# Side-chain edits in a minibinder against an MPN domain-containing protein

This site on an MPN domain-containing protein from Gammaproteobacteria posed a mixed chemical problem. A binder had to cover exposed leucine, methionine and isoleucine side chains while accommodating the arginines, amides and backbone groups beside them, which are costly to bury without polar partners.

Target sequence: MTQIISIPRTLANRLLTLAQLTPDTEVCGLISNNTEDKYQVYPVNNIANNAHSIFEMDPQQQINAFKLIREKQQTLFAIYHSHPDSDATPSAKDLHDAAYKDTLNIIISLSTEGVLDMRAYFYQQDKIEAVDLIIE

Starting binder, 68 residues: MTKKEREKKEMIEFLHKIYKETFEFHLRDLRRKYKGKLNSKEYKKDVEEVREELIRELKEDIRNVLAQ

Folding the sequences together gives this model.
């Protein structure tokens, strides 16, 4: 059974813009929301040595984002990152670094010149489930 | 033209590319949503709403570049 997740157009636009502004590196960050579908994006520096093909979120910026999420009485909605040269599917490293608990992951691909793609996945303990991402 | 003015011009051109590609992303999404109904008033309205929103966002980004 494929899960359906809806996001507003404004959130999709923000993520697409963030990826396109830094097209040669994997951008990454956190997204929070509340029960009224109000979303916030928290970009985080990618500190990987090979930031073109790998992302590693800056730990201090992650901590700061979680503090802000708590202060705004929101919860973590998703983690996002971009793929400059590959499609919007999880890499082997993405899978290795996934958390144990259910976490929505949004991947933005720039791999085809002029053609953007955005897909979402739940990372579970023993599998990845593709999500039907609906933009409203 | 100074170096700073050239950099702003290049960023503005880049922003136009970004928003054109974002608009094309949404067109693909809307054509999937309205498959078989591309002549409908609803489809045409949604296309115009996406266009108007992206134009507003583009103008705001251009203003921010020019203010630097």
């Amino acid at each position: 059974m494929t899960q359906i997740i809806s996001i507003p157009r404004t959130l999709a636009n923000r993520l697409l813009t963030l990826a396109q502004l830094t097209p040669d590196t994997e951008v990454c960050g956190l997204i929070s929301n509340n029960t009224e579908d109000k979303y916030q994006v928290y970009p985080v520096n990618n500190i990987a040595n090979n930031a073109h093909s790998i992302f590693e979120m800056d730990p201090q910026q992650q901590i700061n984002a979680f503090k802000l999420i708590r202060e705004k009485q929101q919860t973590l909605f998703a983690i996002y990152h971009s793929h400059p040269d590959s499609d919007a599917t999880p890499s082997a490293k993405d899978l290795h670094d996934a958390a144990y608990k259910d976490t929505l992951n949004i991947i933005i691909s720039l791999s085809t010149e002029g053609v953007l793609d955005m897909r979402a996945y739940f990372y579970q303990q023993d599998k990845i489930e593709a999500v039907d991402l609906i933009i409203e | 033209m100074t170096k700073k003015e050239r950099e702003k011009k290049e960023m503005i051109e880049f922003l136009h590319k970004i928003y054109k590609e974002t608009f094309e992303f949404h067109l693909r999404d809307l054509r999937r949503k309205y498959k078989g109904k591309l002549n409908s008033k609803e489809y045409k309205k949604d296309v115009e709403e996406v266009r108007e929103e992206l134009i507003r966002e583009l103008k705001e980004d251009i203003r921010n570049v020019l203010a630097q």

All structures and binding outcomes here were computational estimates, and none was measured.

The binder's first helix lay across the target's nonpolar residues, while its second met target R9 and N13. Each variant was compared with the parent sequence, meaning the best design up to that point.

## 1. I18L

I18L ranked far worse than the starting sequence. Binder I18, in the first helix, had rested against target Q20 and L21, whereas the leucine variant could not be placed reliably. Leucine keeps the size and hydrophobicity but moves the branch point, which suggested that shape mattered here.

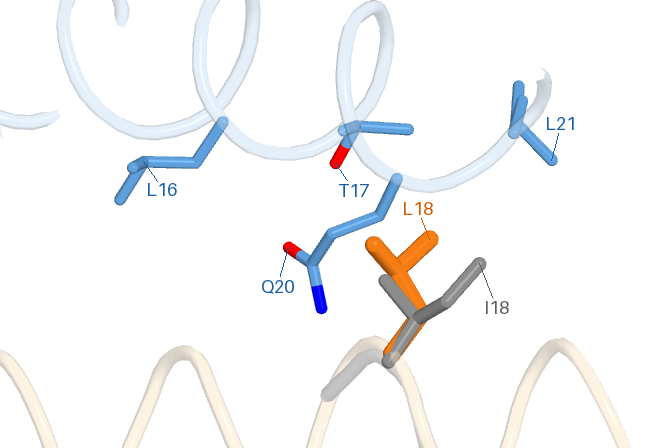
I18L laid onto the parent pose, with the old side chain gray, the new one orange and target L16, T17, Q20 and L21 blue. Dashes in these pictures mark polar contacts in a single prediction; the text follows the consensus of the predictions, so the two can differ.

## 2. H26Y

H26Y was expected to reduce affinity greatly. Binder H26, in the first helix, had leaned on target R9 and hydrogen-bonded to target N13. No convincing complex emerged with tyrosine, perhaps because its longer ring could not reproduce the hydrogen-bond geometry of histidine.

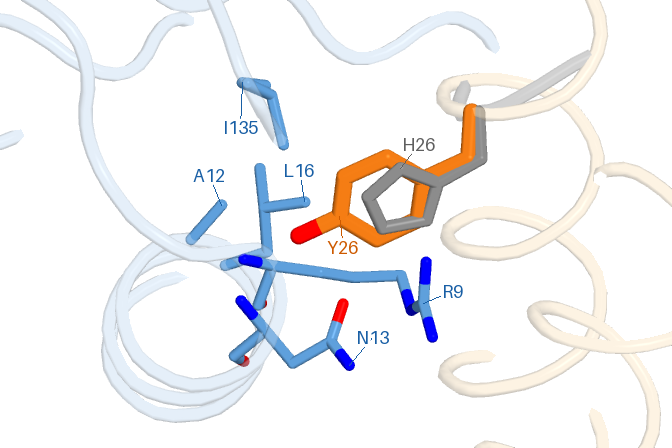
H26Y overlaid on the parent pose near target R9, N13, L16 and I135.

## 3. I18A

With I18A, the design ranked much worse and its binding mode became uncertain. A lone methyl group probably could not fill the space that isoleucine had occupied against target Q20 and L21.

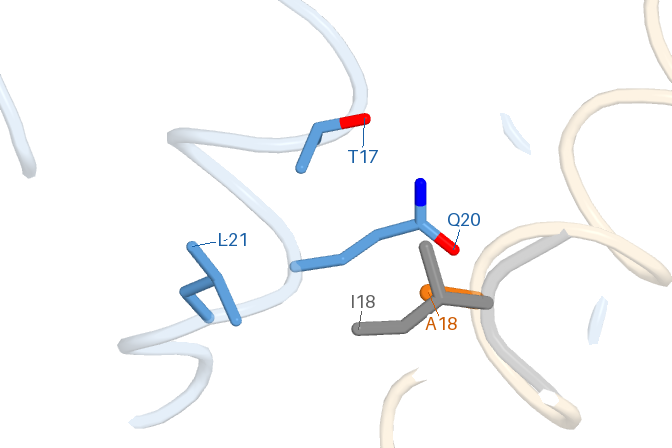
I18A beside target T17, Q20 and L21.

## 4. E24S, H26N, V50E, E57Y

Together, E24S, H26N, V50E and E57Y ranked far worse, with no dependable placement. Binder H26 and E57 had hydrogen-bonded to target N13, binder V50 had lain against target R9, and binder E24 had grazed target G114. Disturbing the partners of target N13 was a plausible cause, but no edit was isolated.

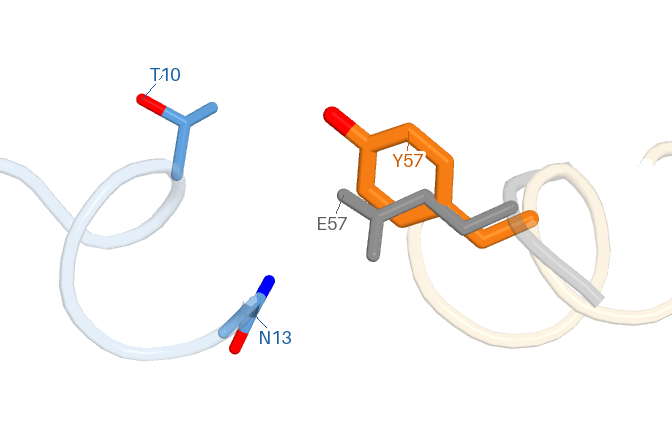
E57Y on the parent pose beside target T10 and N13.

## 5. E53D

E53D left predicted affinity about the same and was not kept. Like the glutamate before it, binder D53 formed a salt bridge from the second helix to target R9. The flexible arginine could apparently reach an acid one methylene shorter.

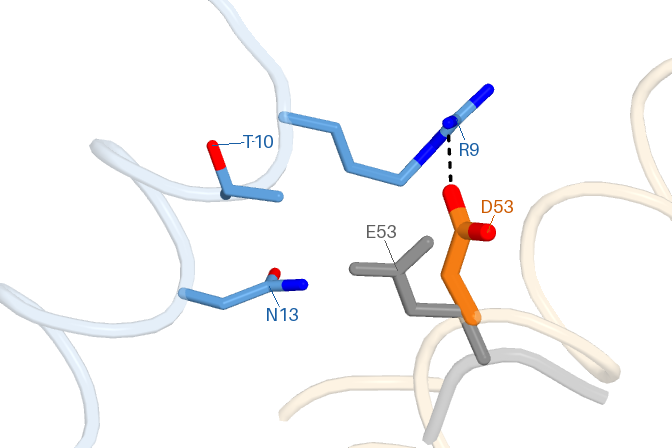
E53D with target R9, T10 and N13.

## 6. I18A, H26R, E49D, E57D

A steep fall in rank followed I18A, H26R, E49D and E57D, and the complex was poorly defined. The edits replaced the isoleucine against target Q20 and L21, the hydrogen-bond partners of target N13, and an acid at the fringe of target R9. Given its result alone, I18A may have been enough to explain the fall.

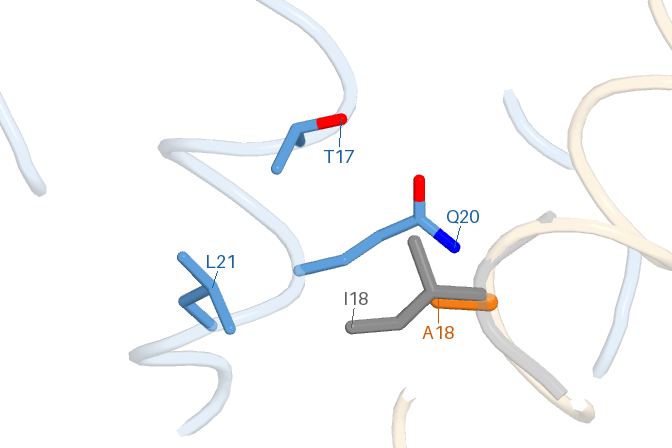
I18A superposed on the parent pose with target T17, Q20 and L21.

## 7. E57D

On its own, E57D was expected to enhance affinity, and this variant became the parent sequence. Binder E57, in the second helix, had hydrogen-bonded to target N13, while the shorter aspartate kept the charge but made no lasting target contact. The contacts did not explain the gain.

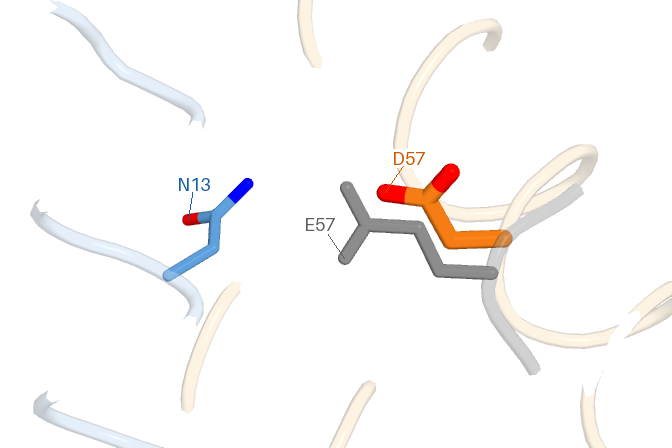
E57D next to target N13.

## 8. F14H, I18N, E24M, E53F

The variant carrying F14H, I18N, E24M and E53F ranked far below the new parent sequence and had no clear binding mode. Binder F14 and I18, which had covered target L21, became polar, and binder E53 lost the charge that had paired with target R9. Either change could have hurt, while binder E24 had only brushed target G114.

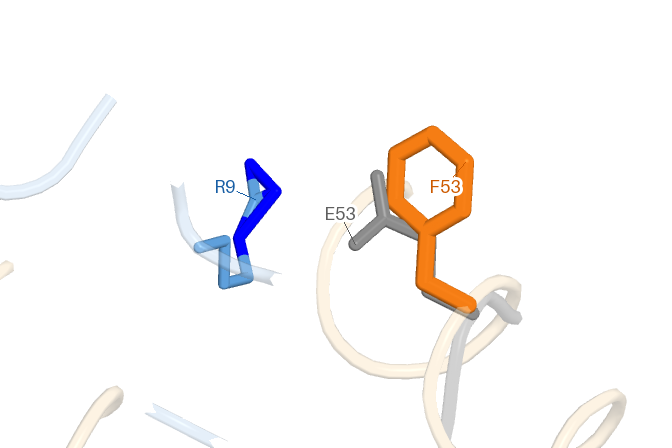
E53F overlaid on the parent pose beside target R9.

## 9. I18T, F25L, L54V, D57Q

I18T, F25L, L54V and D57Q were jointly expected to reduce affinity sharply. Binder F25, in the first helix, had nestled among target L16, L116, D117, M118 and I135, whereas binder L54 and D57 had made little or no contact. Shrinking binder F25 and I18 together may have removed too much nonpolar surface, though the variant gave no trustworthy structure to confirm this.

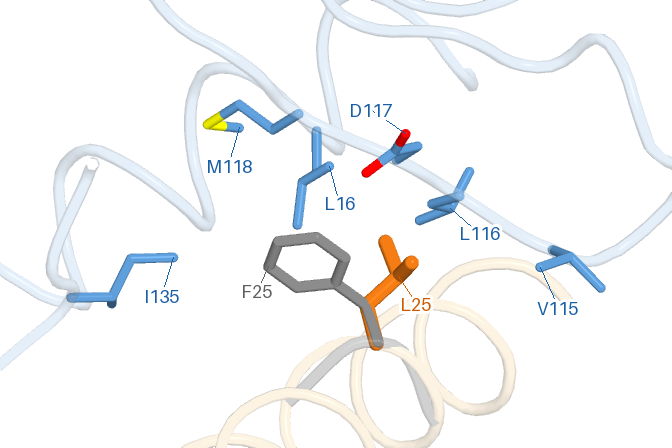
F25L on the parent pose among target L16, L116, D117, M118 and I135.

## 10. F14W, T22D, F25Y, E53L

Combining F14W, T22D, F25Y and E53L gave a much worse rank and an uncertain complex. The aromatic side chains facing target L21 and the patch around target M118 both grew, and leucine could not keep the salt bridge to target R9. Binder T22, which had hydrogen-bonded to target Q20, gained a charge that may have been costly to bury. These effects could not be separated.

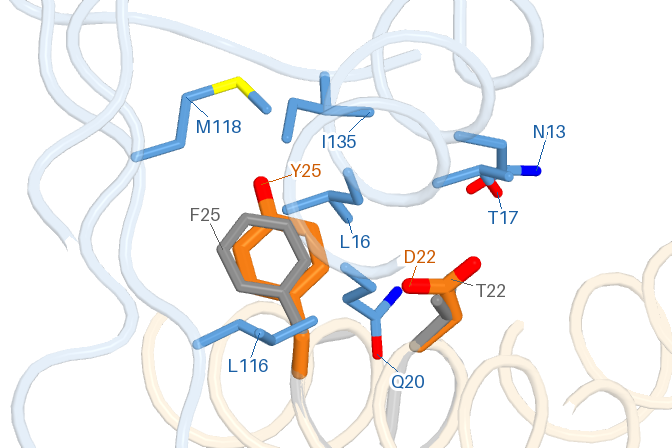
F25Y and T22D laid onto the parent pose near target L16, Q20, L116, M118 and I135.

## 11. F14L, H26N, V50S, L54S

Predicted affinity dropped heavily with F14L, H26N, V50S and L54S, and no reliable pose remained. Binder F14 had covered target L21, and binder H26 had touched target R9 and I135 while bonding to target N13. Binder V50 had met target R9, and binder L54 had skimmed target N13. Smaller side chains at all these positions may have loosened the fit.

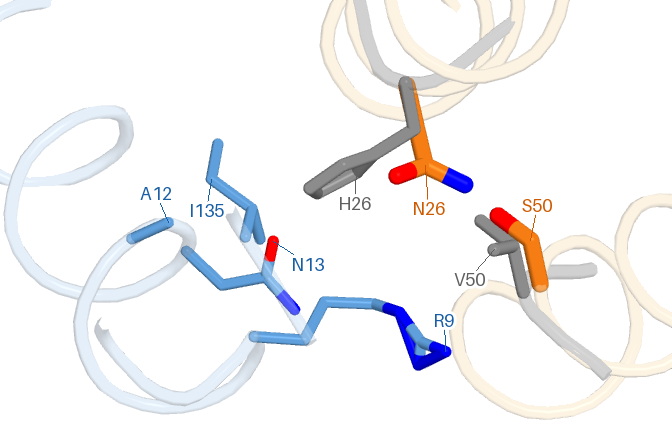
H26N and V50S on the parent pose with target R9, A12, N13 and I135.

## 12. F25W

F25W ranked far worse. Phenylalanine had fitted between target L16, L116, D117, M118 and I135, but the tryptophan variant found no well-defined position. Both residues are aromatic, so the larger indole was probably too bulky for the space.

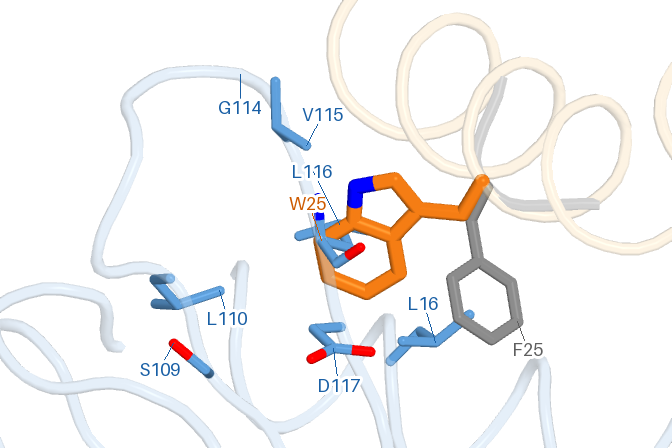
F25W superposed on the parent pose near target L16, V115, L116 and D117.

## 13. K45R

K45R was expected to reduce affinity by a large margin. Binder K45, in the second helix, had made no persistent target contact, and arginine preserved its charge, yet the complex became uncertain. The contacts offered no explanation.

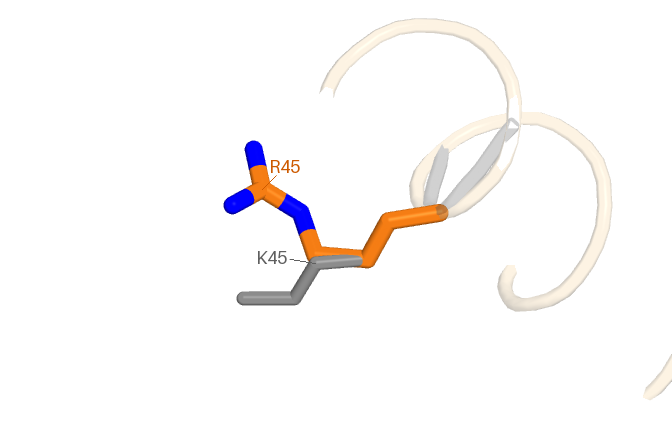
K45R overlaid on the parent pose, with no target residue close enough to draw.

## 14. M11R, D29K, E53D, D57N

The set M11R, D29K, E53D and D57N ranked much worse and could not be placed with confidence. Binder M11 and D57 had lacked stable contacts, binder D29 had grazed target I135, and binder E53 had paired with target R9. E53D had been neutral in the starting sequence, while the other edits made the binder more positive, possibly a poor match for a site bearing arginines.

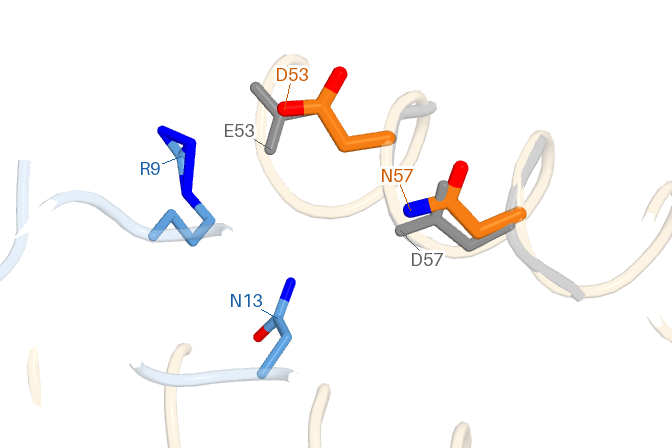
E53D and D57N on the parent pose beside target R9 and N13.

## 15. E21R

E21R ranked better and joined E57D in the parent sequence. Binder R21, in the first helix, lay against target G114 and L116 as the glutamate had, and the backbone of binder I18 gained a hydrogen bond to target Q20. Arginine's long aliphatic stem may have preserved the packing on this target loop while letting the helix settle differently.

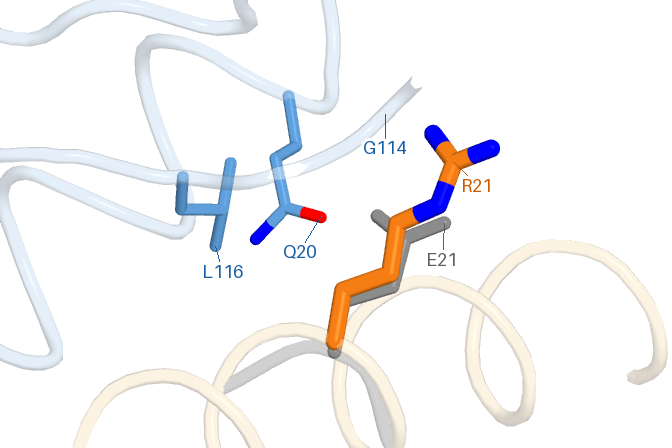
E21R with target Q20, G114 and L116.

## 16. F14L, D29L, K33Q, D57E

F14L, D29L, K33Q and D57E were together expected to enhance affinity, and all were carried forward. The restored binder E57 pressed against target N13 and hydrogen-bonded to it, where aspartate had only brushed it. Binder L14 touched target L21 more lightly than phenylalanine had, binder position 29 still grazed target I135, and binder position 33 still lacked a stable contact.

Elsewhere, binder I18, E53 and L54 gained packing against target T17, T10 and N13, respectively. Binder I18 lost its backbone bond to target Q20, and binder E53 lost its packing against target R9 but kept the salt bridge. A closer fit along the target helix may have explained the gain, though no single edit could be credited, and aspartate had earlier outranked glutamate at binder position 57.

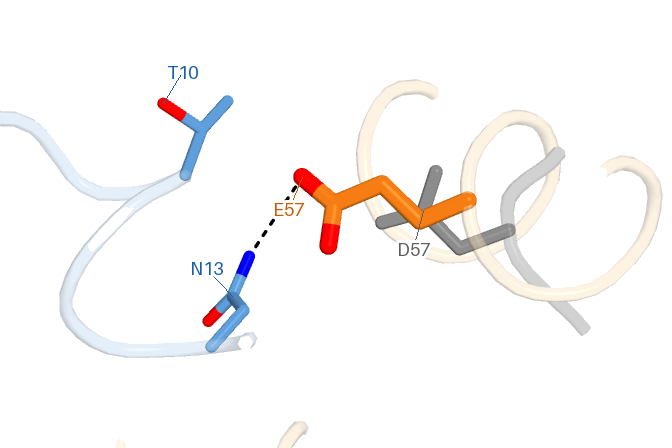
D57E beside target T10 and N13.

## What the predictions favored

Variant 16 was the best overall, ranking far better than the start with a confidently predicted interface. Its net edits were F14L, E21R, D29L and K33Q.

Final binder: MTKKEREKKEMIELLHKIYKRTFEFHLRLLRRQYKGKLNSKEYKKDVEEVREELIRELKEDIRNVLAQ

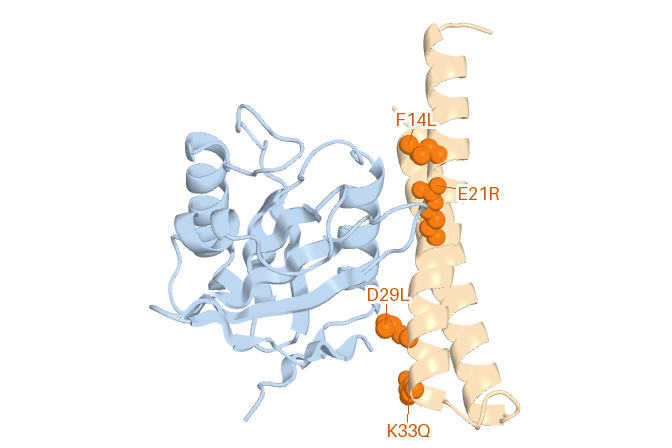
The whole final complex, with the target pale blue, the binder pale orange and side chains that differ from the start as orange spheres.

The predictions favored closely fitted nonpolar side chains on the binder's first helix: isoleucine at 18 against target T17, Q20 and L21, and phenylalanine at 25 among target L16, L116, D117, M118 and I135. Polar groups flanked them, with binder T22 bonding to target Q20, binder H26 to target N13, and binder R28 to the backbone of target L116. Arginine was preferred to glutamate at binder position 21.

On the second helix, the favored design paired binder E53 and D61 with target R9 and R14, and set binder V50 and L54 against target R9 and N13. Either acid served at binder position 53 in the starting sequence, and each appeared at 57 in an improved variant.

The clearest binder edits to avoid were leucine or alanine at 18, tryptophan at 25, tyrosine at 26 and, for unexplained reasons, arginine at 45. Removing the acid at 53 also looked unfavorable, though it was tried only alongside other edits.